Interviewer: The starting design is an antibody Fv against a KTSC domain-containing protein from the Sinorhizobium/Ensifer group.

The target sequence: MRILRSSAILDSSAIHEVRYDVPRRTLSVWFLGNRRPYHYLDVPEEVYEELLHADSAGNYFNRHIRHHYGFLH

The starting design: VH: QVQLVQSGAEVKKPGASVKVSCKASGYLYRFSAIHWVRQAPGQGLEWMGRIILYDGFTKYAPRLQDRVTMTRDTSTSTVYMELSSLRSEDTAVYYCARLRKKKRVYWGQGTTVTVSS VL: DVVMTQSPLSLPVTLGQPASISCKSSQSLIDPSGDSMLNWFQQRPGQSPRRLIYEASKRASGVPDRFSGSGSGTDFTLKISRVEAEDVGVYYCMQQARSLITFGQGTRLEIK

A model of the two together, with the target as the first chain:
């Protein structure tokens, strides 16, 4: 059975939680101190997987996500 | 470091299709997007859509979604934009572009497509 | 869709004088770091567009310091402190905050 949504609580000083919606290709990111997530649009699933396995989720986000995808808040 | 080289000018009749190529030279990050932007004579820039090189995922402007198709050939680092059911209003210069939010942007040289009877 | 509205659409300027172009977005362009995903492009006659400003206020590499951008969220301004002959062309704002990219209508800058 394919997982259509995934979420993780991150051990990161900048990012608390992420969720990924496979059909919509949407990465939702909860930053520490924010109640509402940022929804990053059209993000490849492989990018979400790389974020989950990065040594620093904050650094990965800033290098590979923040400036590469549109978002909704 | 990156150059975007587009195919040559095209003259088409209404109802035909056109396929413009854009070859990227140099390094491209595997999740890079190539955008297409057109400009009718004397008019502003109109975003048509983009394709992500890694998996071919596309997003199109809603006004063009029924008529535009973007594809890529990863072996030649080339993307294609095909516009079908051409009308005289599709006469324009068509640019491919790498529109990075923070880092340098690159534009192709443009491809003139003329649609006339 | 985010609508980008520029004013003025035509801007005749005396050589050496300042110029100012407004751009307003129908939605906030602010990212989590507080940066606005707003670009300014210049298109000289017969050329491909060239980015002048990114993130509302940051000059792209090689852009003269007479060009500056300001604003945040929904209201943005491009200023040229002293217009030179080479500045003739059309200026576009462009938002990159959403999956759909949208441009302003363009502002045609001409020397009087």
């Amino acid at each position: 059975m394919r997982i259509l949504r995934s979420s993780a609580i991150l051990d990161s000083s900048a990012i608390h939680e992420v969720r990924y919606d496979v059909p919509r290709r949407t990465l939702s990111v909860w930053f520490l101190g924010n109640r509402r997530p940022y929804h990053y649009l059209d993000v490849p699933e492989e990018v979400y997987e790389e974020l989950l396995h990065a040594d620093s989720a904050g650094n990965y986000f800033n290098r590979h996500i923040r400036h590469h995808y549109g978002f909704l808040h | 470091q990156v150059q975007l080289v587009q195919s040559g000018a095209e003259v088409k009749k209404p109802g035909a299709s056109v396929k413009v190529s854009c070859k990227a030279s140099g390094y491209l990050y595997r999740f890079s997007a190539i955008h297409w932007v057109r400009q009718a004579p004397g008019q502003g820039l109109e975003w048509m859509g983009r394709i992500i090189l890694y998996d071919g995922f596309t997003k199109y402007a809603p006004r063009l979604q029924d008529r535009v198709t973007m594809t890529r050939d990863t072996s030649t680092s080339t993307v294609y934009m095909e516009l079908s059911s051409l009308r005289s209003e599709d006469t324009a210069v068509y640019y491919c572009a790498r529109l990075r939010k923070k880092k340098r942007v690159y534009w192709g040289q443009g491809t003139t497509v003329t649609v006339s009877s | 869709d985010v609508v980008m509205t520029q004013s003025p659409l035509s801007l005749p300027v005396t050589l050496g004088q300042p110029a100012s172009i407004s751009c307003k977005s129908s939605q906030s362009l602010i990212d989590p770091s507080g940066d606005s995903m707003l670009n300014w492009f210049q298109q000289r006659p017969g050329q491909s567009p060239r980015r002048l400003i990114y993130e509302a206020s940051k000059r792209a590499s090689g852009v003269p310091d007479r060009f500056s951008g300001s604003g945040s969220g929904t209201d943005f301004t491009l200023k040229i402190s002293r217009v030179e002959a080479e500045d003739v062309g059309v200026y576009y704002c462009m938002q990159q905050a959403r999956s759909l990219i949208t441009f302003g209508q363009g502002t045609r800058l001409e020397i009087k």

How does it sit on the target?

Designer: The predictions don't settle on a reliable placement. Every structure and every effect on binding here comes from computation, with no experiment behind it. Residues are numbered sequentially along each chain, not by an antibody scheme.

Interviewer: In the first round, does heavy-chain K59Y improve complementarity at the interface?

Designer: No, predicted binding worsens. The substitution replaces a flexible, positive side chain in CDR-H2 with a neutral aromatic one. Neither version has a dependable pose, so contacts can't explain the loss. The starting design remains the baseline, our best so far.

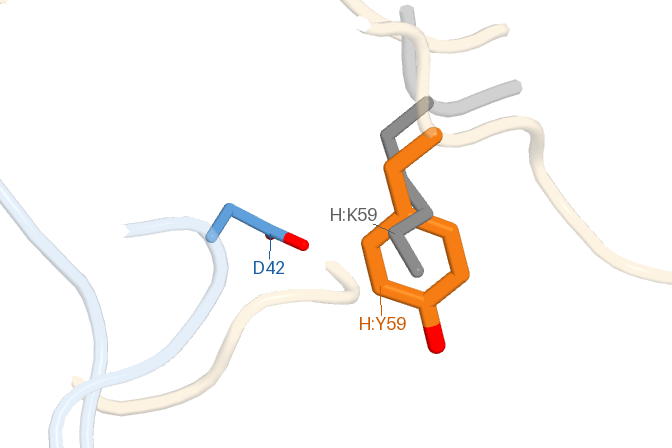
Heavy-chain K59Y with target D42, showing the old side chain in gray, the new one in orange and the target residue in blue. The close-ups each come from a single predicted structure, whose polar contacts are dashed; the text goes by what most predictions agree on, which may be fewer bonds.

Interviewer: Would light-chain P32L be a step backward?

Designer: No, the prediction is more like standing still. Leucine replaces a rigid proline in CDR-L1, but the binder's placement stays uncertain, so this says little about what the position needs. The proline stays.

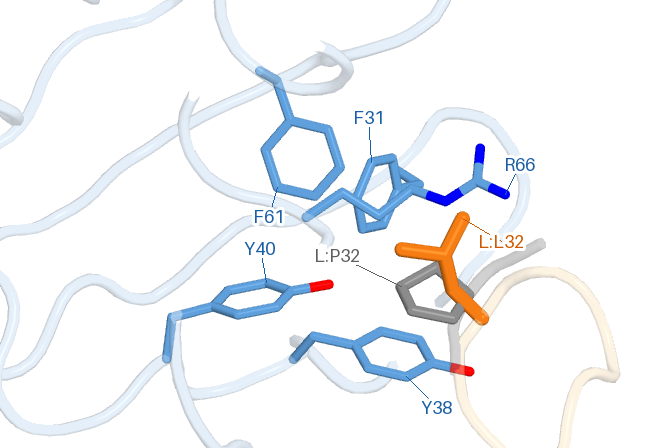
Light-chain P32L with target F31, Y38, Y40, F61 and R66.

Interviewer: Is heavy-chain K102N + light-chain Q96D tolerated without loss of affinity?

Designer: Yes, and predicted affinity even improves greatly. The binder now has a well-defined pose, in which heavy-chain N102, in CDR-H3, lies against target H67 and hydrogen-bonds to it. Light-chain D96, in CDR-L3, makes no consistent contact with the target. Both substitutions make the binder less positive, and since they arrive together, neither can take the credit alone. Both enter the baseline.

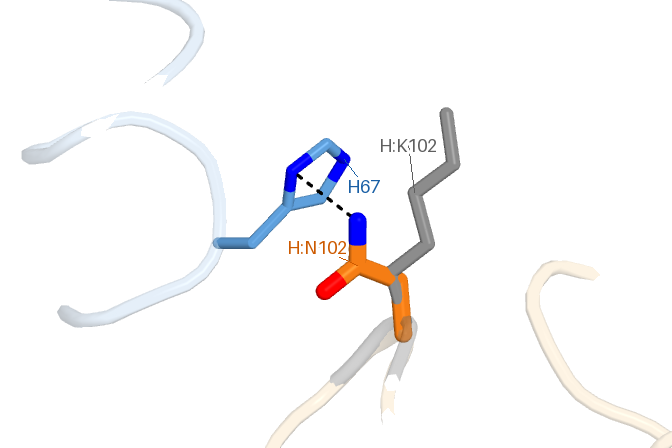
Heavy-chain K102N with target H67.

Interviewer: True or false: relative to that baseline, light-chain D31Y would favor binding.

Designer: False; it is predicted to disfavor binding strongly. The aspartate, in CDR-L1, forms a salt bridge with target R66 and rests against target F71. With tyrosine, the binder can no longer be placed reliably. Losing the negative charge opposite the arginine is a likely cause, and the added bulk may contribute. We keep the aspartate.

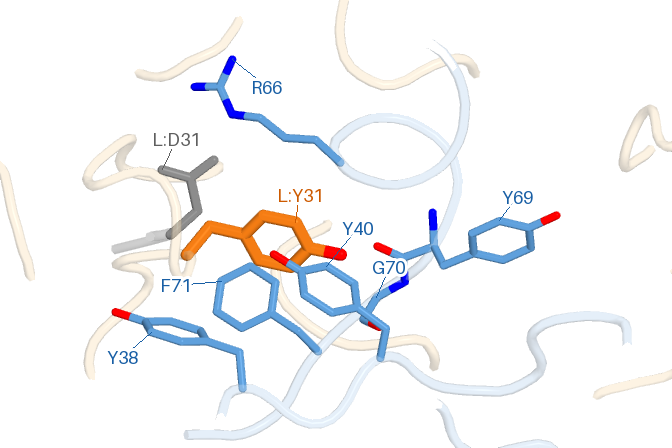
Light-chain D31Y, laid onto the earlier design's pose, with target Y38, Y40, R66 and F71.

Interviewer: Does light-chain S33Y make the binder stick better?

Designer: Yes, it improves predicted binding. This CDR-L1 serine hydrogen-bonds to target R66, whereas tyrosine gives up that bond and packs against both R66 and target F61. An aromatic ring offers a broad surface to a phenylalanine and to arginine's long side chain, which plausibly outweighs the lost bond. The tyrosine joins the baseline.

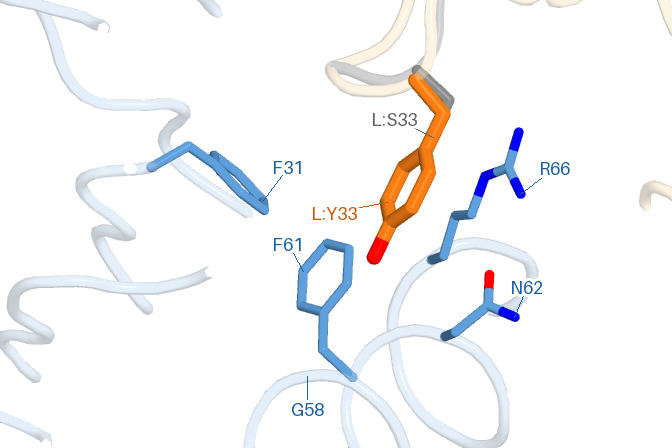
Light-chain S33Y with target F31, G58, F61, N62 and R66.

Interviewer: At the same position, does light-chain Y33N improve complementarity?

Designer: No, computed binding worsens. Asparagine still touches target R66 but loses target F61. Two small polar residues, serine and asparagine, now trail tyrosine, which suggests that reaching the phenylalanine matters here. Tyrosine stays.

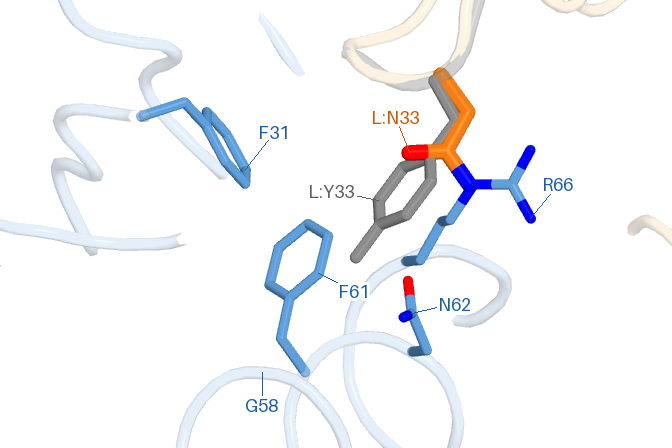
Light-chain Y33N with target F31, G58, F61, N62 and R66.

Interviewer: Would light-chain E55L set the binder back?

Designer: No, predicted binding holds about level. The glutamate, in CDR-L2, hydrogen-bonds to target H67, and leucine leans against that histidine instead. A histidine offers both polar atoms and a flat ring, so one kind of contact may compensate for the other. The baseline keeps glutamate.

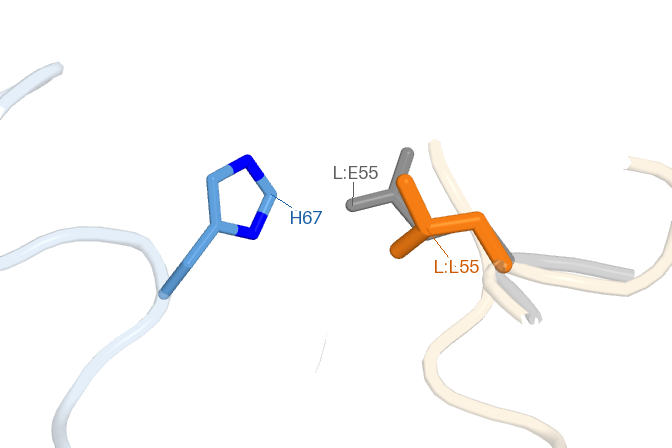
Light-chain E55L with target H67.

Interviewer: Is heavy-chain R30H + F57D tolerated without loss of affinity?

Designer: No, predicted affinity drops. In CDR-H1, R30 only grazes target E50, and histidine finds no lasting contact. In CDR-H2, F57 lies against target R25 and D42. Aspartate keeps contact with R25 and adds a salt bridge to it, but also brings a negative charge close to D42. Repulsion and lost aromatic surface may outweigh the new bridge, though this round doesn't separate the two substitutions. Neither is kept.

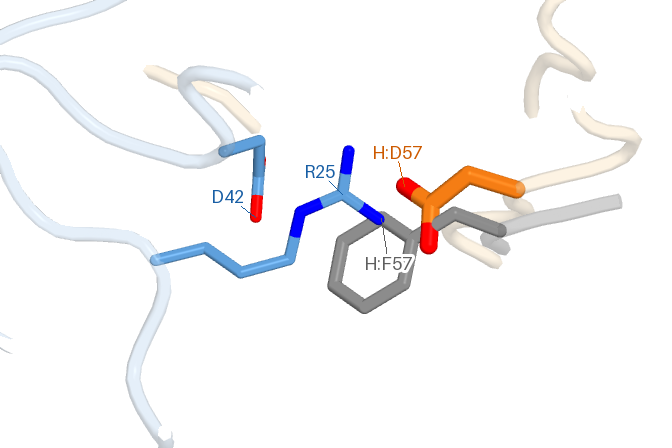
Heavy-chain F57D with target R25 and D42.

Interviewer: True or false: heavy-chain R30L + N102L would favor binding.

Designer: False; modelled binding is far worse. Leucine at 30 loses the faint contact with target E50. Leucine at 102 still meets target H67, but its side chain cannot hydrogen-bond. Putting two hydrophobic residues at polar positions may be costly, yet these modest contact changes don't fully explain so large a drop or show which substitution causes it. The baseline stands.

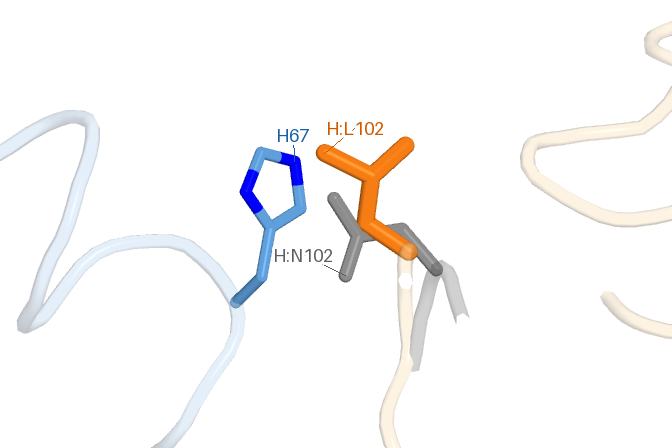
Heavy-chain N102L with target H67.

Interviewer: What is your view of heavy-chain K101D: does it make the binder hold on better?

Designer: Yes, predicted binding improves. The CDR-H3 lysine touches target H67 and hydrogen-bonds to the backbone of target Y69, while aspartate sits against target H68.

The effects spread further. Heavy-chain Y29 gains contact with target H64, heavy-chain Y54 meets target E46, and the backbone of heavy-chain R100 hydrogen-bonds to target H68. In exchange, heavy-chain N102 loses its hydrogen bond to target H67, and light-chain M37 and R98 lose their packing against target F71 and L72, respectively. The aspartate forms no salt bridge, so I infer that the benefit comes from the interface settling differently. It goes into the baseline.

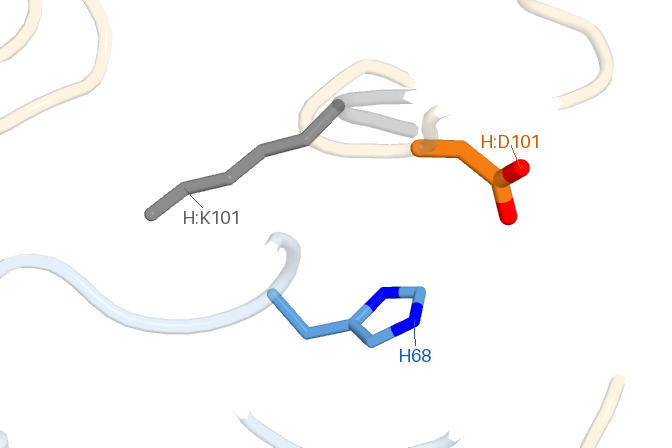
Heavy-chain K101D with target H68, the old binder laid onto the new pose.

Interviewer: Does heavy-chain N102A + light-chain I30V improve the fit?

Designer: No, predicted binding is essentially unchanged. Alanine touches target H67 as asparagine does, and in this baseline there is no hydrogen bond there to lose. In CDR-L1, valine skims target Y38 and F71 just as isoleucine does. Elsewhere, heavy-chain I52 gains contact with target P44, while light-chain S99 loses its hydrogen bond to target D42. Neither substitution carries forward.

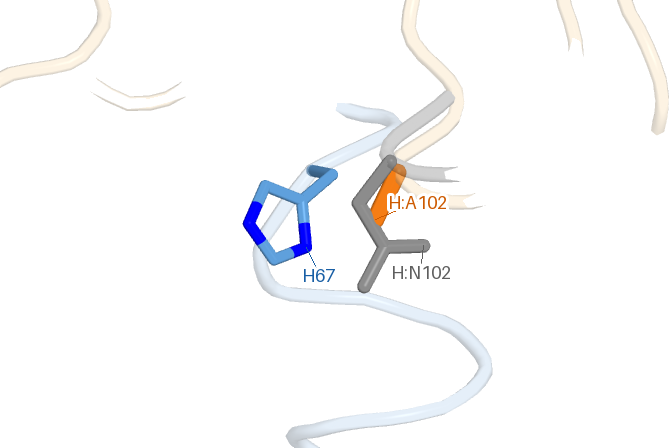
Heavy-chain N102A with target H67.

Interviewer: Would heavy-chain R30I + light-chain S99T be a step backward?

Designer: No, computed binding hardly moves. In this baseline heavy-chain R30 forms a salt bridge with target E50, which isoleucine gives up. In CDR-L3, serine's hydrogen bond to target D42 gives way to threonine's glancing contacts with target L41, D42 and G70. Heavy-chain D101 also loses touch with target H68. The contacts don't explain why these losses cost so little, though exposed polar pairs often add little because water competes for them. The baseline is unchanged.

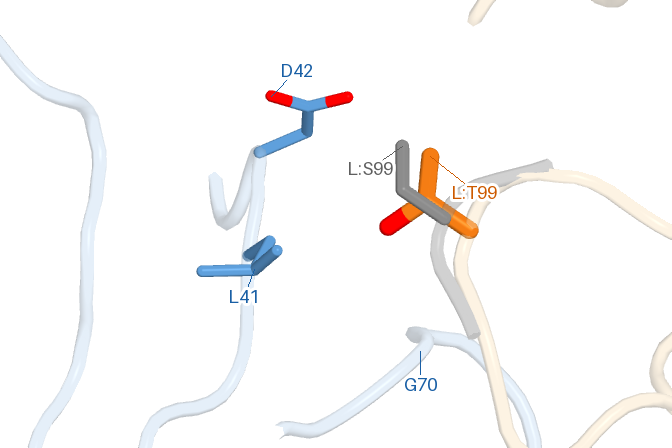
Light-chain S99T with target L41, D42 and G70.

Interviewer: Can the binder take heavy-chain Y29L + R100H without losing affinity?

Designer: No, it is predicted to lose affinity. Y29, in CDR-H1, packs against target H64 and hydrogen-bonds to it, whereas leucine merely brushes target H68. In CDR-H3, histidine preserves arginine's packing and backbone hydrogen bond with target H68. Heavy-chain D101 gains a backbone-to-backbone bond with target H67, and heavy-chain Y54 loses target E46. The missing tyrosine contacts look the likelier cause, but that substitution isn't tried alone. Both are set aside.

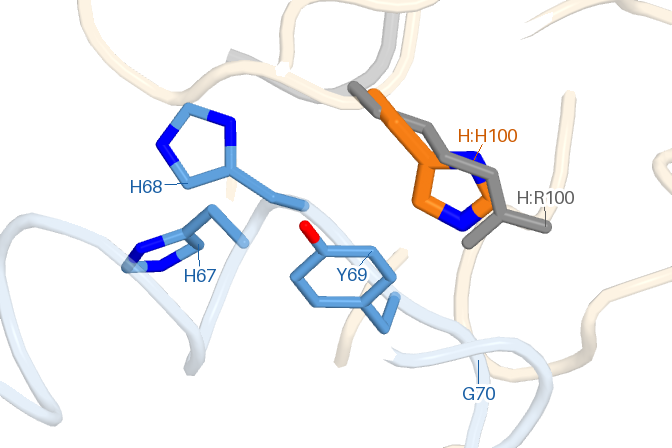
Heavy-chain R100H with target H67, H68, Y69 and G70.

Interviewer: True or false: heavy-chain D55Q + light-chain D31W would favor binding.

Designer: False; predicted binding falls sharply, and the pose becomes uncertain. The pair removes two salt bridges, one from heavy-chain D55 in CDR-H2 to target R25, the other from light-chain D31 to target R66. That agrees with the earlier tyrosine result at light-chain 31, but leaves the heavy-chain substitution's share unknown. Both aspartates stay.

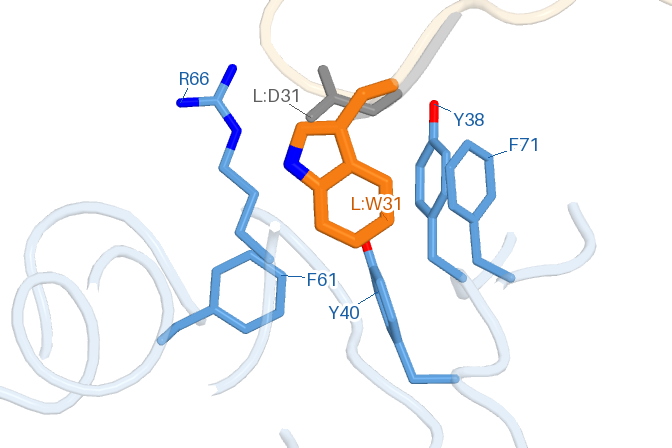
Light-chain D31W, laid onto the earlier design's pose, with target Y38, Y40, F61, R66 and F71.

Interviewer: Does heavy-chain R100F + light-chain D31N make the binder stick better?

Designer: No, it makes predicted binding much worse. Phenylalanine lies against target H67 and H68, but the backbone hydrogen bond to H68 is gone. Asparagine keeps the contact with target F71 and loses the salt bridge to target R66. That arginine now pairs with light-chain E55, with the like charge of light-chain K58 nearby. Light-chain M37 regains target F71, while heavy-chain D101 loses target H68 and light-chain S99 loses its bond to target D42.

Asparagine is about the size of aspartate, so lost charge, more than bulk, is the explanation that fits all three replacements at light-chain 31. The phenylalanine may share the blame here, and neither substitution is kept.

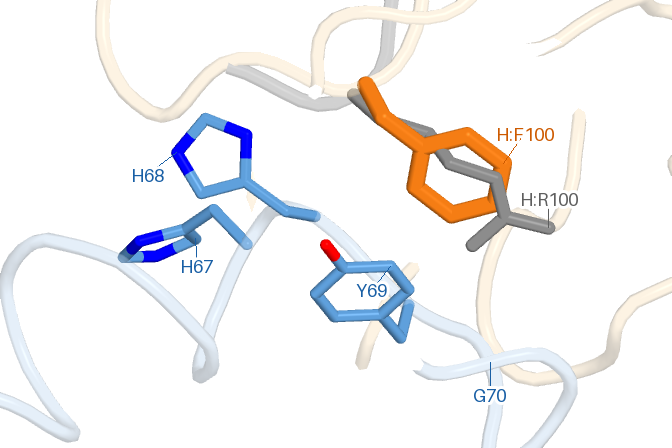
Heavy-chain R100F with target H67, H68, Y69 and G70.

Interviewer: Does heavy-chain N102A on its own improve complementarity?

Designer: No, modelled binding stays about the same. Alanine maintains the contact with target H67, and light-chain S99 picks up one with target L41. The asparagine's amide therefore seems dispensable in this baseline, though it may matter in the earlier pose, where it forms a hydrogen bond. The baseline keeps asparagine.

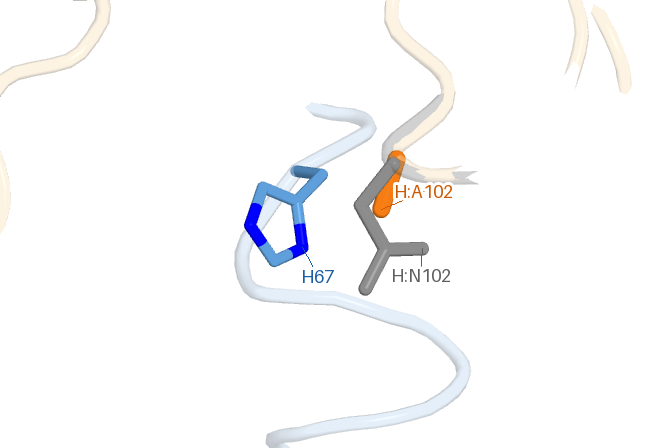
Heavy-chain N102A with target H67.

Interviewer: Which design ranks best overall?

Designer: The one carrying heavy-chain K101D + K102N and light-chain S33Y + Q96D. It is predicted to bind far better than the start, with a confidently modelled interface.

Its sequence: VH: QVQLVQSGAEVKKPGASVKVSCKASGYLYRFSAIHWVRQAPGQGLEWMGRIILYDGFTKYAPRLQDRVTMTRDTSTSTVYMELSSLRSEDTAVYYCARLRDNKRVYWGQGTTVTVSS VL: DVVMTQSPLSLPVTLGQPASISCKSSQSLIDPYGDSMLNWFQQRPGQSPRRLIYEASKRASGVPDRFSGSGSGTDFTLKISRVEAEDVGVYYCMQDARSLITFGQGTRLEIK

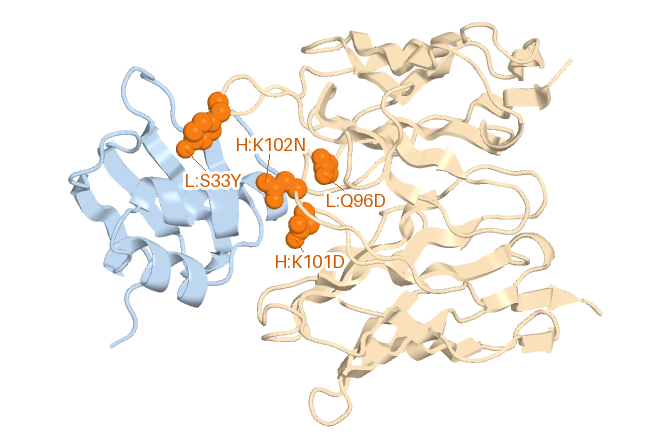
The whole final complex, with the target pale blue, the binder pale orange and the side chains that differ from the start as orange spheres.

Interviewer: So what does this target want from a binder?

Designer: The predictions most clearly favor negative charge and aromatic surface around target R66. Light-chain D31 and D35 both form salt bridges with it, and every variant that replaces D31 fares far worse. At light-chain 33, tyrosine is favored over small polar residues. In the final model it touches target F31, F61, N62 and R66, and hydrogen-bonds to N62.

Along target H64, H67 and H68, the predictions favor aspartate over lysine at heavy-chain 101 and, less certainly, tyrosine at heavy-chain 29. Asparagine or alanine serves at heavy-chain 102, and glutamate or leucine at light-chain 55.

Target R25 and D42 are met by matched charges: heavy-chain D55 pairs with the arginine, heavy-chain R50 and K59 pair with the aspartate, and heavy-chain F57 spans both. The evidence there is less direct, coming from paired substitutions or an uncertain pose. Heavy-chain R30 and light-chain S99 look more replaceable than their contacts suggest.

The predictions argue against neutralizing light-chain 31, shrinking light-chain 33 or putting tyrosine at heavy-chain 59. More tentatively, they disfavor leucine at heavy-chain 102 and an acid at heavy-chain 57, where reaching target R25 also means approaching target D42.